The surface this binder covers on its target, a bacterial Cupin type-2 domain-containing protein, combines an exposed β-strand, a patch of aromatic side chains and a region rich in arginine and histidine. The binder is a 73-residue minibinder that meets this surface with a strand, a long loop and helices.

Target sequence: MIIDPKDVPIQTGTNYPEPFKSMVAGRSRQRLGNFAGLKNFGVNLVKLEPGSYSALRHWHSHQDEFIYVLEGELTLITDEGEQILTAGMAAGFPAGEANGHHLVNRSSVVGIYLEVGDRTPNDVGTYPDEPGFLTKPSPDGVTREFTYQDGKLS

Starting binder sequence: STVTVEFFEDGGLRLRIPTGLLADDDGSGPDDLDEAFIIAWKHMTPEEREKFIEWMEKHLPERFERIKEAFQQ

Co-folded model of the target and the binder:
């Protein structure tokens, strides 16, 4: 299926009332993969306004992630430091690699990138900057758990 | 499936949220913990909300200040 981004709904970074602010408030997404009926991975076209983050810094136990920068200057932050990515640069984050990552737009212009994430089941999301939190599928297979304080929620 | 909240005596918390309510349900992974708390709040009973405010003030005061206005919608 050919996709024209003008036909794809735009999802903004939050659905919350105007006074609410989040680190992803200046992020917009178009879910290209879902628009085309892809099922095994997500493909999203993402725009970050100046000052906006892609997500909380995180890593996945079972899901690969990939990004490709199309426009602007985006700072990639990982456990090893920061690196500016510009158009044509890419980054891959293998499943199970404990390297928290996200993007921030510290420039004065909109940054645009393509993000790809797989849908391998039984994934656990970890947040290095929010120690004590993780997220995973519930045993029922239709809910997602968000838990605080490890080892005390048995 | 329903949204649930569980409070543990040791200070732990567990939210369960149907995957269809999450903005990042396309397999890219969770990227906004604030969304999870706001969705859970909307489905809490008054008693659960009272306990949740106390829990947030004790354990996550900065996050609570950042998102508390969303709880008044």

Nothing here is measured in a laboratory: all structures and effects on binding are computed predictions. Each step changes binder residues in the parent sequence, meaning the best design so far, and is judged against it.

What happens with I17->H and D24->F? In the binder's second strand, I17 pairs its backbone with target R144 and rests on target F146, while loop residue D24 grazes target R29 and R31.

Result: Predicted binding is much weaker, and the parent sequence stays. No reliable bound arrangement emerges. A polar histidine may suit target F146 poorly, though the change at 24 could also be responsible.

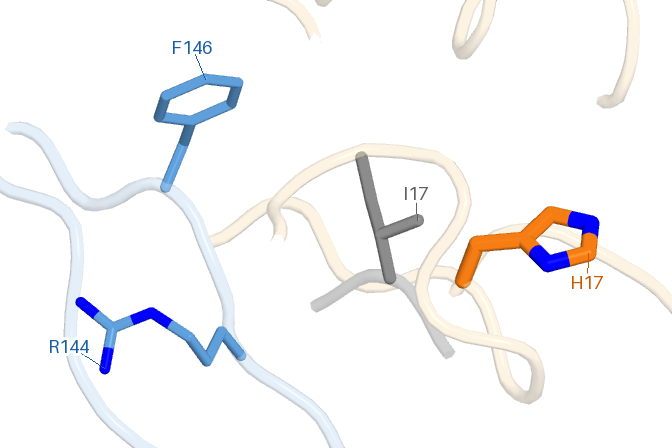
I17->H beside target R144 and F146, with the old side chain gray, the new one orange and target residues blue. Each close-up shows one of several predicted models, with close polar atoms joined by dashes; a bond that most other predictions lack is treated as absent in the text.

How do I38->V and E69->A fare? I38, in the first helix, lies against target Y16 and F20; E69, in the third, touches target P19.

Result: The pair is predicted to be neutral and is not kept. V38 retains target Y16 but loses F20, and A69 has no lasting contact, suggesting that the lost packing matters little.

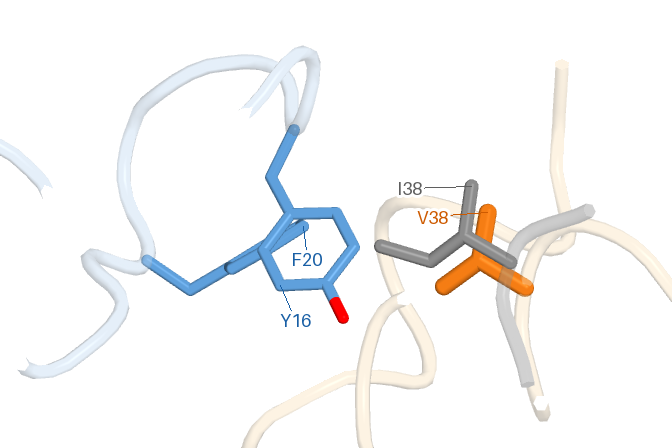
I38->V with target Y16 and F20.

What about I17->S with I38->N? These replace the strand isoleucine on target F146 and the helix isoleucine on target Y16 and F20.

Result: The step is predicted to impair binding severely and is dropped. The binder cannot be placed with confidence, plausibly because small polar side chains cover these aromatic rings poorly.

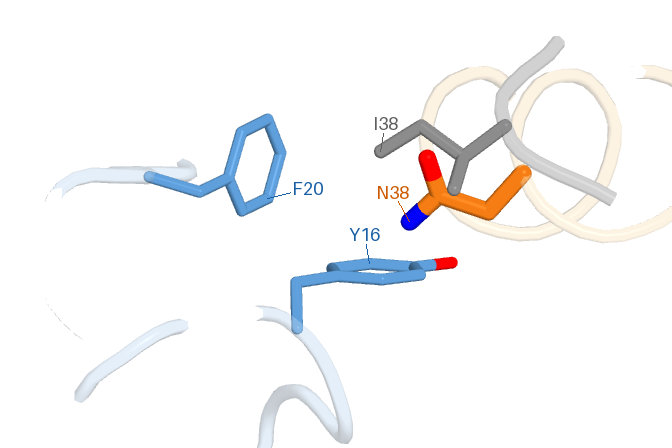
I38->N, overlaid on the parent pose, with target Y16 and F20.

What follows from L33->A, D34->L and Q73->F? In the first helix, L33 nestles among target L56, Y127, E130, F133 and F146, and D34 touches target F20. Terminal Q73 meets target P17.

Result: This variant underperforms in silico and is set aside. A33 reaches only target F133, L34 touches target F20 and M23, and F73 finds no steady partner. The binder shifts, and its loop loses hydrogen bonds to target Y127 and L56. Alanine probably leaves the pocket underfilled, although its effect is not isolated.

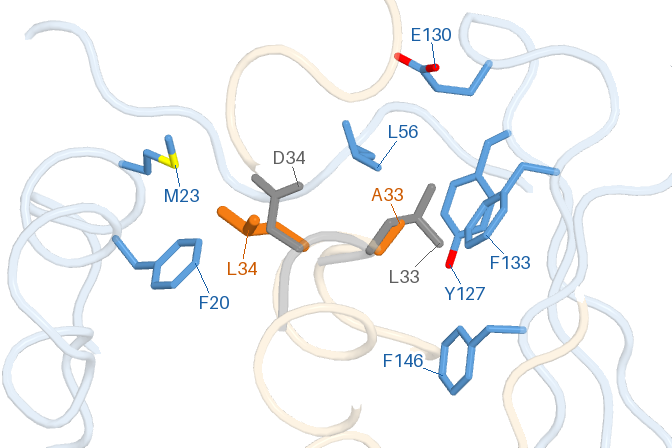
L33->A and D34->L with target F20, M23, L56, Y127, E130, F133 and F146.

How does the complex respond to G12->I, L60->H and R66->Q? Strand residue G12 skims target Y148 and Q149, loop residue L60 sits on target F133 and Y148, and R66 in the third helix brushes target F20.

Result: The changes are predicted to destabilize the complex greatly, so none is kept. I12 contacts target Q149, H60 keeps target Y148 without F133, and Q66 disengages. The binder moves, losing loop hydrogen bonds to target R31 and Y127. Added bulk at 12 or polarity at 60 could explain the movement.

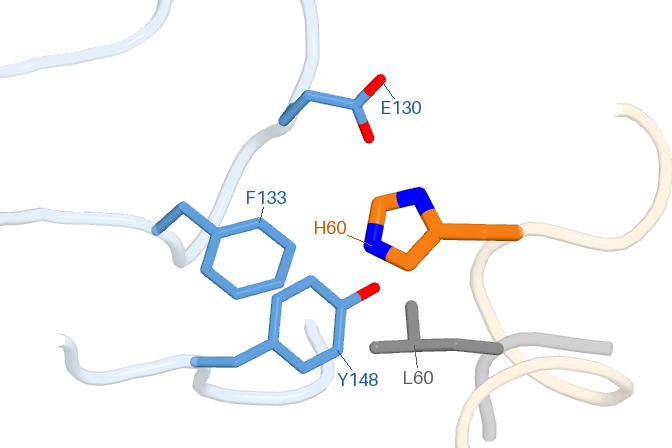
L60->H with target E130, F133 and Y148.

What do F8->L, L13->F and F37->L do? F8 in the first strand touches target L153, L13 in the second pairs with the backbone of target Y148, and helical F37 leans on target F133.

Result: Predicted binding is weaker, leaving the parent sequence in place. F13 preserves the pairing and adds packing on target F133 and Y148, but L8 leaves target L153 and L37 loses its contact. Loop hydrogen bonds to target Y127 and L56 also disappear. The new ring apparently cannot offset these losses.

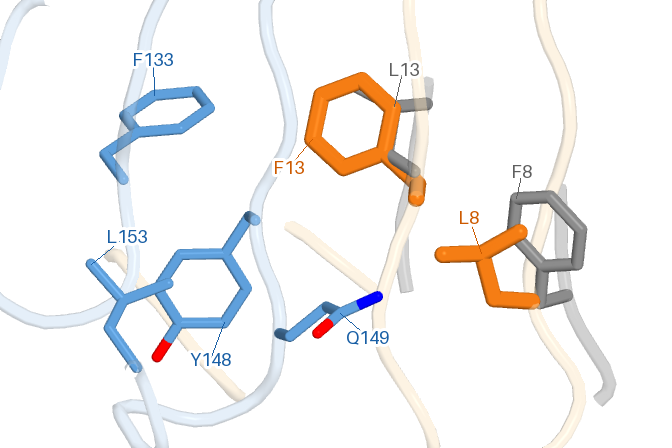
L13->F and F8->L with target F133, Y148, Q149 and L153.

What comes of S28->Y and L33->I? The backbone of loop residue S28 hydrogen-bonds to target H60, and L33 occupies the pocket around target L56, Y127 and F133.

Result: The pair is predicted to improve binding, and both changes enter the parent sequence. Y28 only brushes target H58, H60 and Q63, while I33 keeps the pocket contacts except target F146. Binder R14 and P18 gain packing on target E145 and T143, respectively, and binder P30 loses its bond to target Y127. These mixed contacts do not clearly explain the gain.

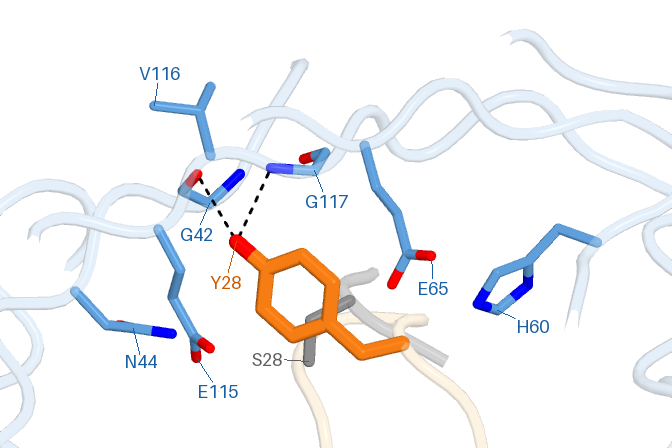
S28->Y with target G42, N44, H60, E65, E115, V116 and G117.

What if D24->Q accompanies the reversal I33->L? D24 lightly touches target R29 and R31, and I33 sits against target L56, Y127, E130 and F133.

Result: The combination is predicted to be deleterious, so D24 and I33 remain. Q24 hydrogen-bonds to target R27 and L33 regains target F146, while binder P18 leaves target T143. Removing a negative charge near arginines may be costly, or isoleucine may fit the pocket better.

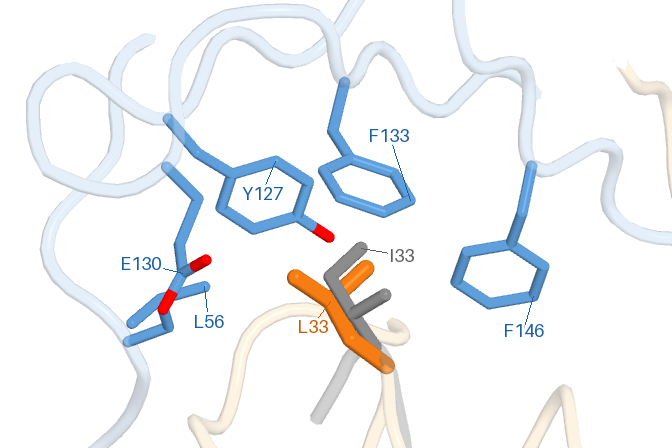
I33->L with target L56, Y127, E130, F133 and F146.

How do L13->W, I17->Q and I33->M compare with the parent sequence? L13 and I17 pair with target Y148 and R144, I17 also covers target F146, and I33 fills the pocket by target F133.

Result: The variant underperforms badly in silico and is discarded. It has no dependable pose to inspect. Crowding by tryptophan and polarity at 17 are both possible causes.

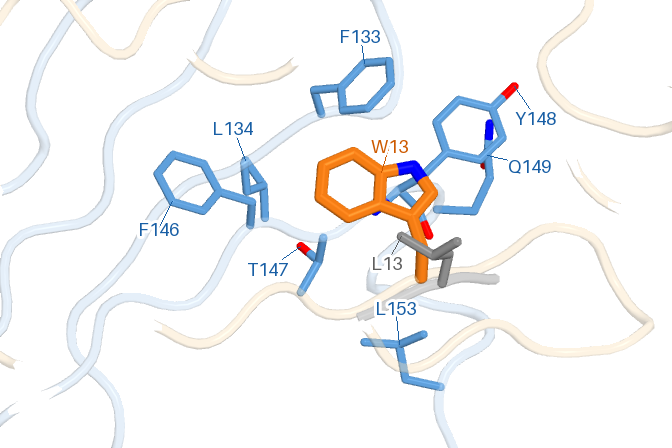
L13->W, overlaid on the parent pose, with target residues including F133, F146 and Y148.

What is the effect of A23->P, Y28->H and E69->A? The loop backbone at A23 bonds to target Q11 and R31, Y28 skims target H58, H60 and Q63, and E69 now touches target F20.

Result: Predicted binding is essentially unchanged, as is the parent sequence. P23 loses those bonds and grazes target N15, H28 hydrogen-bonds to target H60, and A69 still touches target F20. Gains and losses may cancel.

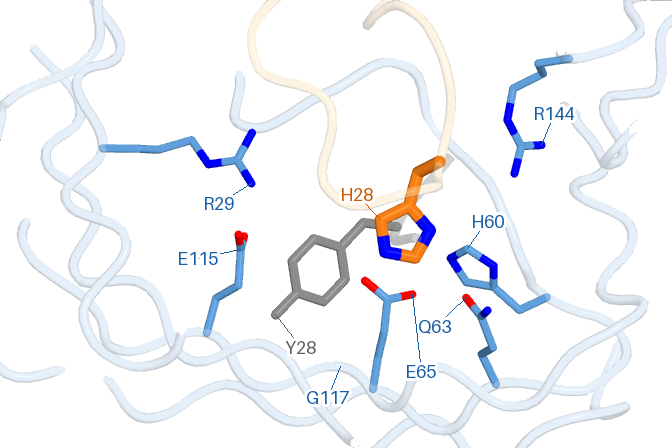
Y28->H with target residues including H60, Q63, E65 and E115.

Where do L15->P, G27->E and I67->R lead? Strand residue L15 both pairs with and lies against target F146, loop residue G27 has no regular partner, and I67 in the third helix grazes target F20.

Result: The step is predicted to be highly deleterious and is rejected. No convincing complex is modelled. Proline lacks the backbone NH used in strand pairing, making position 15 a likely cause, though the new charges could contribute.

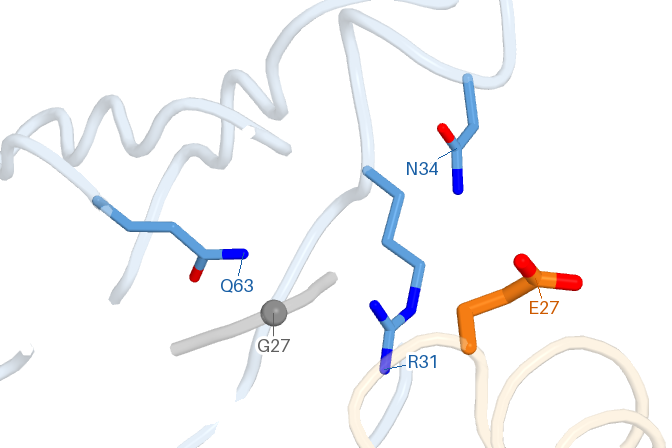
G27->E, overlaid on the parent pose, with target R31, N34 and Q63.

What happens when I17->Q joins D34->S and A36->M? I17 and first-helix residue A36 both contact target F146, while D34 now rests on target Y16.

Result: Predicted binding is far weaker, and the changes are not retained. Q17 still pairs with target R144 but leaves F146, as does binder L22. M36 touches that ring, and S34 only skims target M23 and V24. This suggests that backbone pairing at 17 needs the support of hydrophobic packing.

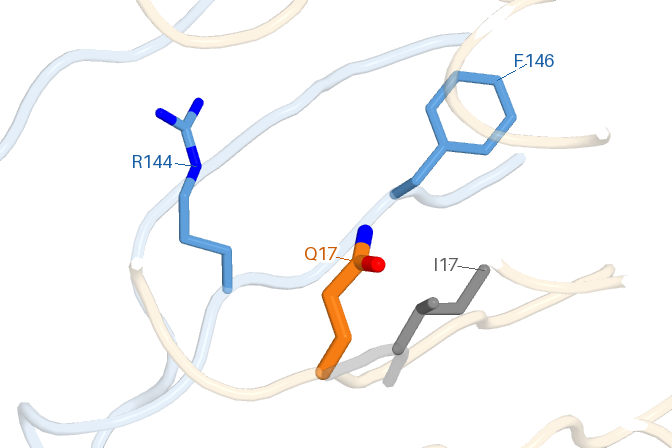
I17->Q with target R144 and F146.

How does the binder do with L22->V, D25->T and I38->T? In the loop, L22 lies on target R144 and F146, and D25 forms a salt bridge with target R31. I38 touches target Y16.

Result: Together they are predicted to impair binding sharply, and the parent sequence stands. The binder's placement becomes uncertain. Threonine cannot form the salt bridge, and shorter side chains at 22 and 38 may loosen the packing too.

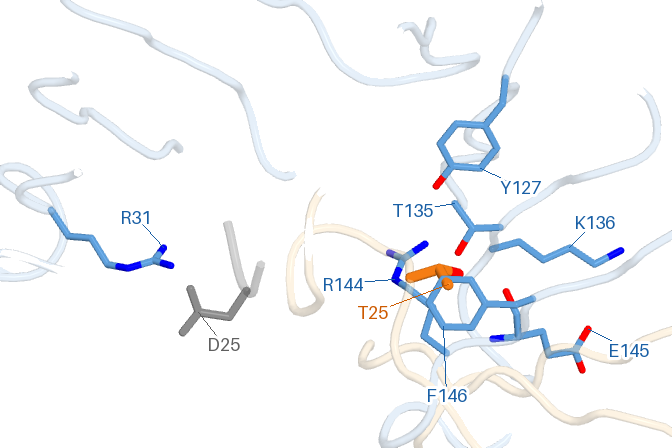
D25->T, overlaid on the parent pose, with target residues including R31, R144 and F146.

What about I17->K and D25->A? I17 pairs with target R144 and covers F146, while D25 offers its charge to target R31.

Result: This pair is predicted to destabilize the complex severely and is dropped. K17 merely brushes target T143 and R144, A25 loses the salt bridge, and binder T19 no longer pairs with target V142. Lysine probably fits poorly between an aromatic ring and an arginine, with the missing acid perhaps adding to the cost.

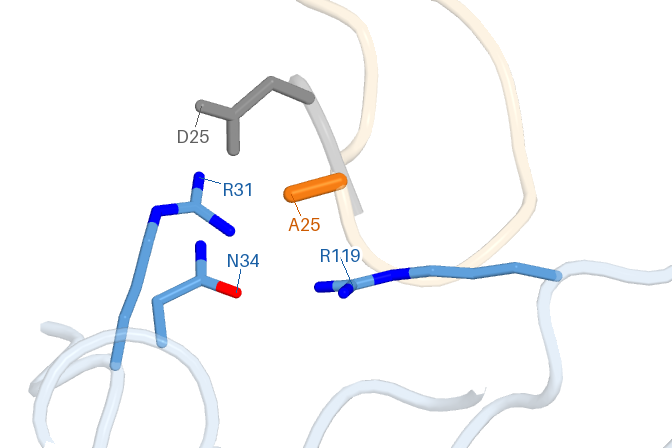
D25->A with target R31, N34 and R119.

What do G27->P, Y28->H and E69->A bring? G27 has no steady contact, Y28 lies loosely by target H58, H60 and Q63, and E69 touches target F20.

Result: The variant performs on a par with the parent sequence in silico and is not adopted. P27 grazes target Q63 and D118, H28 lies against target H60 and E65 and bonds to E115, and A69 disengages. Binder L60 loses target F133, possibly offsetting the loop's gains.

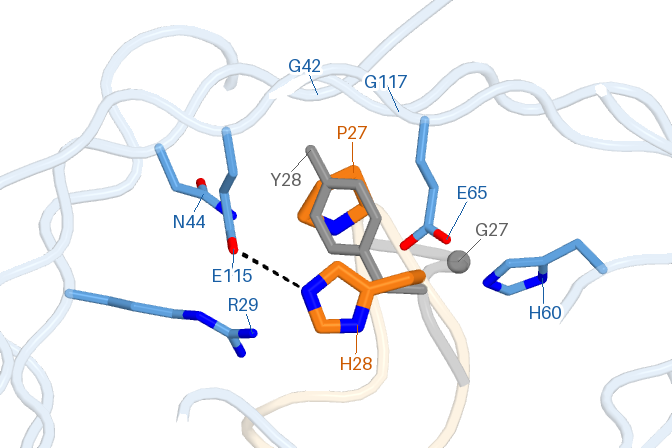
Y28->H and G27->P with target residues including N44, H60, E65 and E115.

How do the loop changes G27->P, G29->S and D31->G fare? Neither glycine has a lasting target contact, whereas D31 touches target V24 and forms a salt bridge with target R27.

Result: The step is predicted to be beneficial and gives the new parent sequence. P27 rests on target R119, the backbones of P27 and S29 hydrogen-bond to target R144, and binder Y28 gains a bond to target N44. G31 gives up the salt bridge and makes only glancing contacts. Redistributing flexibility may let the loop settle better. G27->P also occurs in a neutral step, so it cannot take the credit alone.

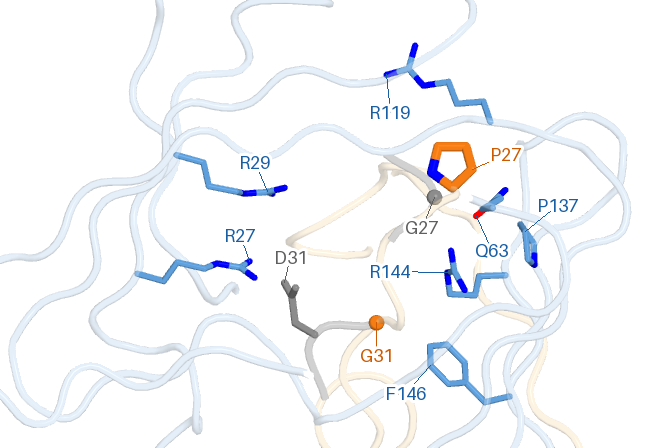
D31->G and G27->P with target residues including R27, R29, R119 and R144.

What follows from D24->Q and I38->M? D24 now forms salt bridges with target R27 and R29, and I38 lies on target F20.

Result: Predicted binding is weaker, and neither change is kept. Q24 touches target V24 and R27 without the salt bridges. M38 spreads over target Y16, P17 and F20, while binder Y28 loses a bond to target E115. The lost charge pairing likely outweighs the extra packing.

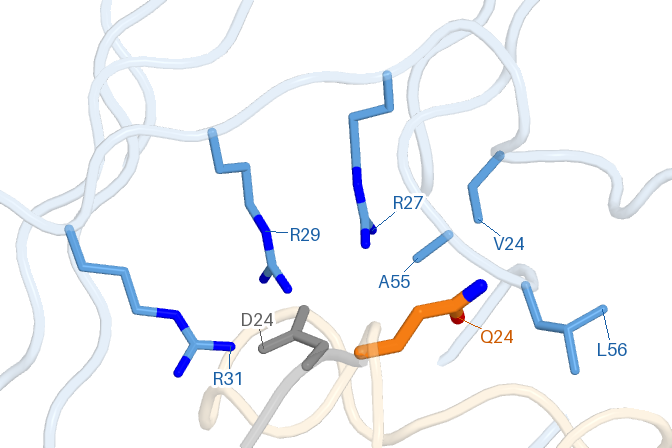
D24->Q with target V24, R27, R29, R31, A55 and L56.

The best design overall carries G27->P, S28->Y, G29->S, D31->G and L33->I. It far outperforms the starting binder in silico, and its interface is predicted with confidence.

Final binder sequence: STVTVEFFEDGGLRLRIPTGLLADDDPYSPGDIDEAFIIAWKHMTPEEREKFIEWMEKHLPERFERIKEAFQQ

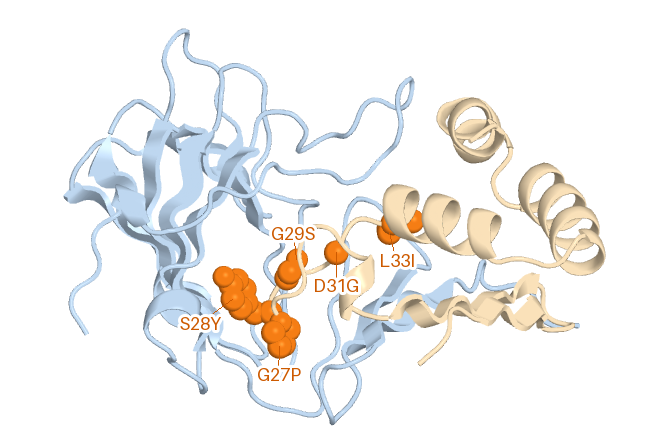
The whole final complex, with the target pale blue, the binder pale orange and side chains that differ from the start as orange spheres.

What does this target want from a binder? The predictions favor a strand whose positions 13, 15 and 17 pair with target Y148, F146 and R144, extended by T19 against target V142. They favor hydrophobic side chains over the aromatic patch: I17 on target F146, I33 in the pocket by target L56 and Y127, and F37 and L60 on target F133. At 38, isoleucine or valine suits the area around target Y16 and F20.

In the loop, the predictions favor acids at 24, 25 and 26 facing target R27, R29, R31 and R119, followed by P27, S29 and G31 as a set. Y28 then hydrogen-bonds to target N44 and E115. Histidine at 28 and alanine at 69 appear tolerated in earlier parent sequences.

The predictions disfavor designs with a polar or charged residue at 17, proline in the pairing strand, alanine at 33, histidine at 60, or no acid at 24 or 25. Each of these appears only alongside other changes, so the warnings are inferences, best supported where they recur, at binder positions 17, 24 and 25.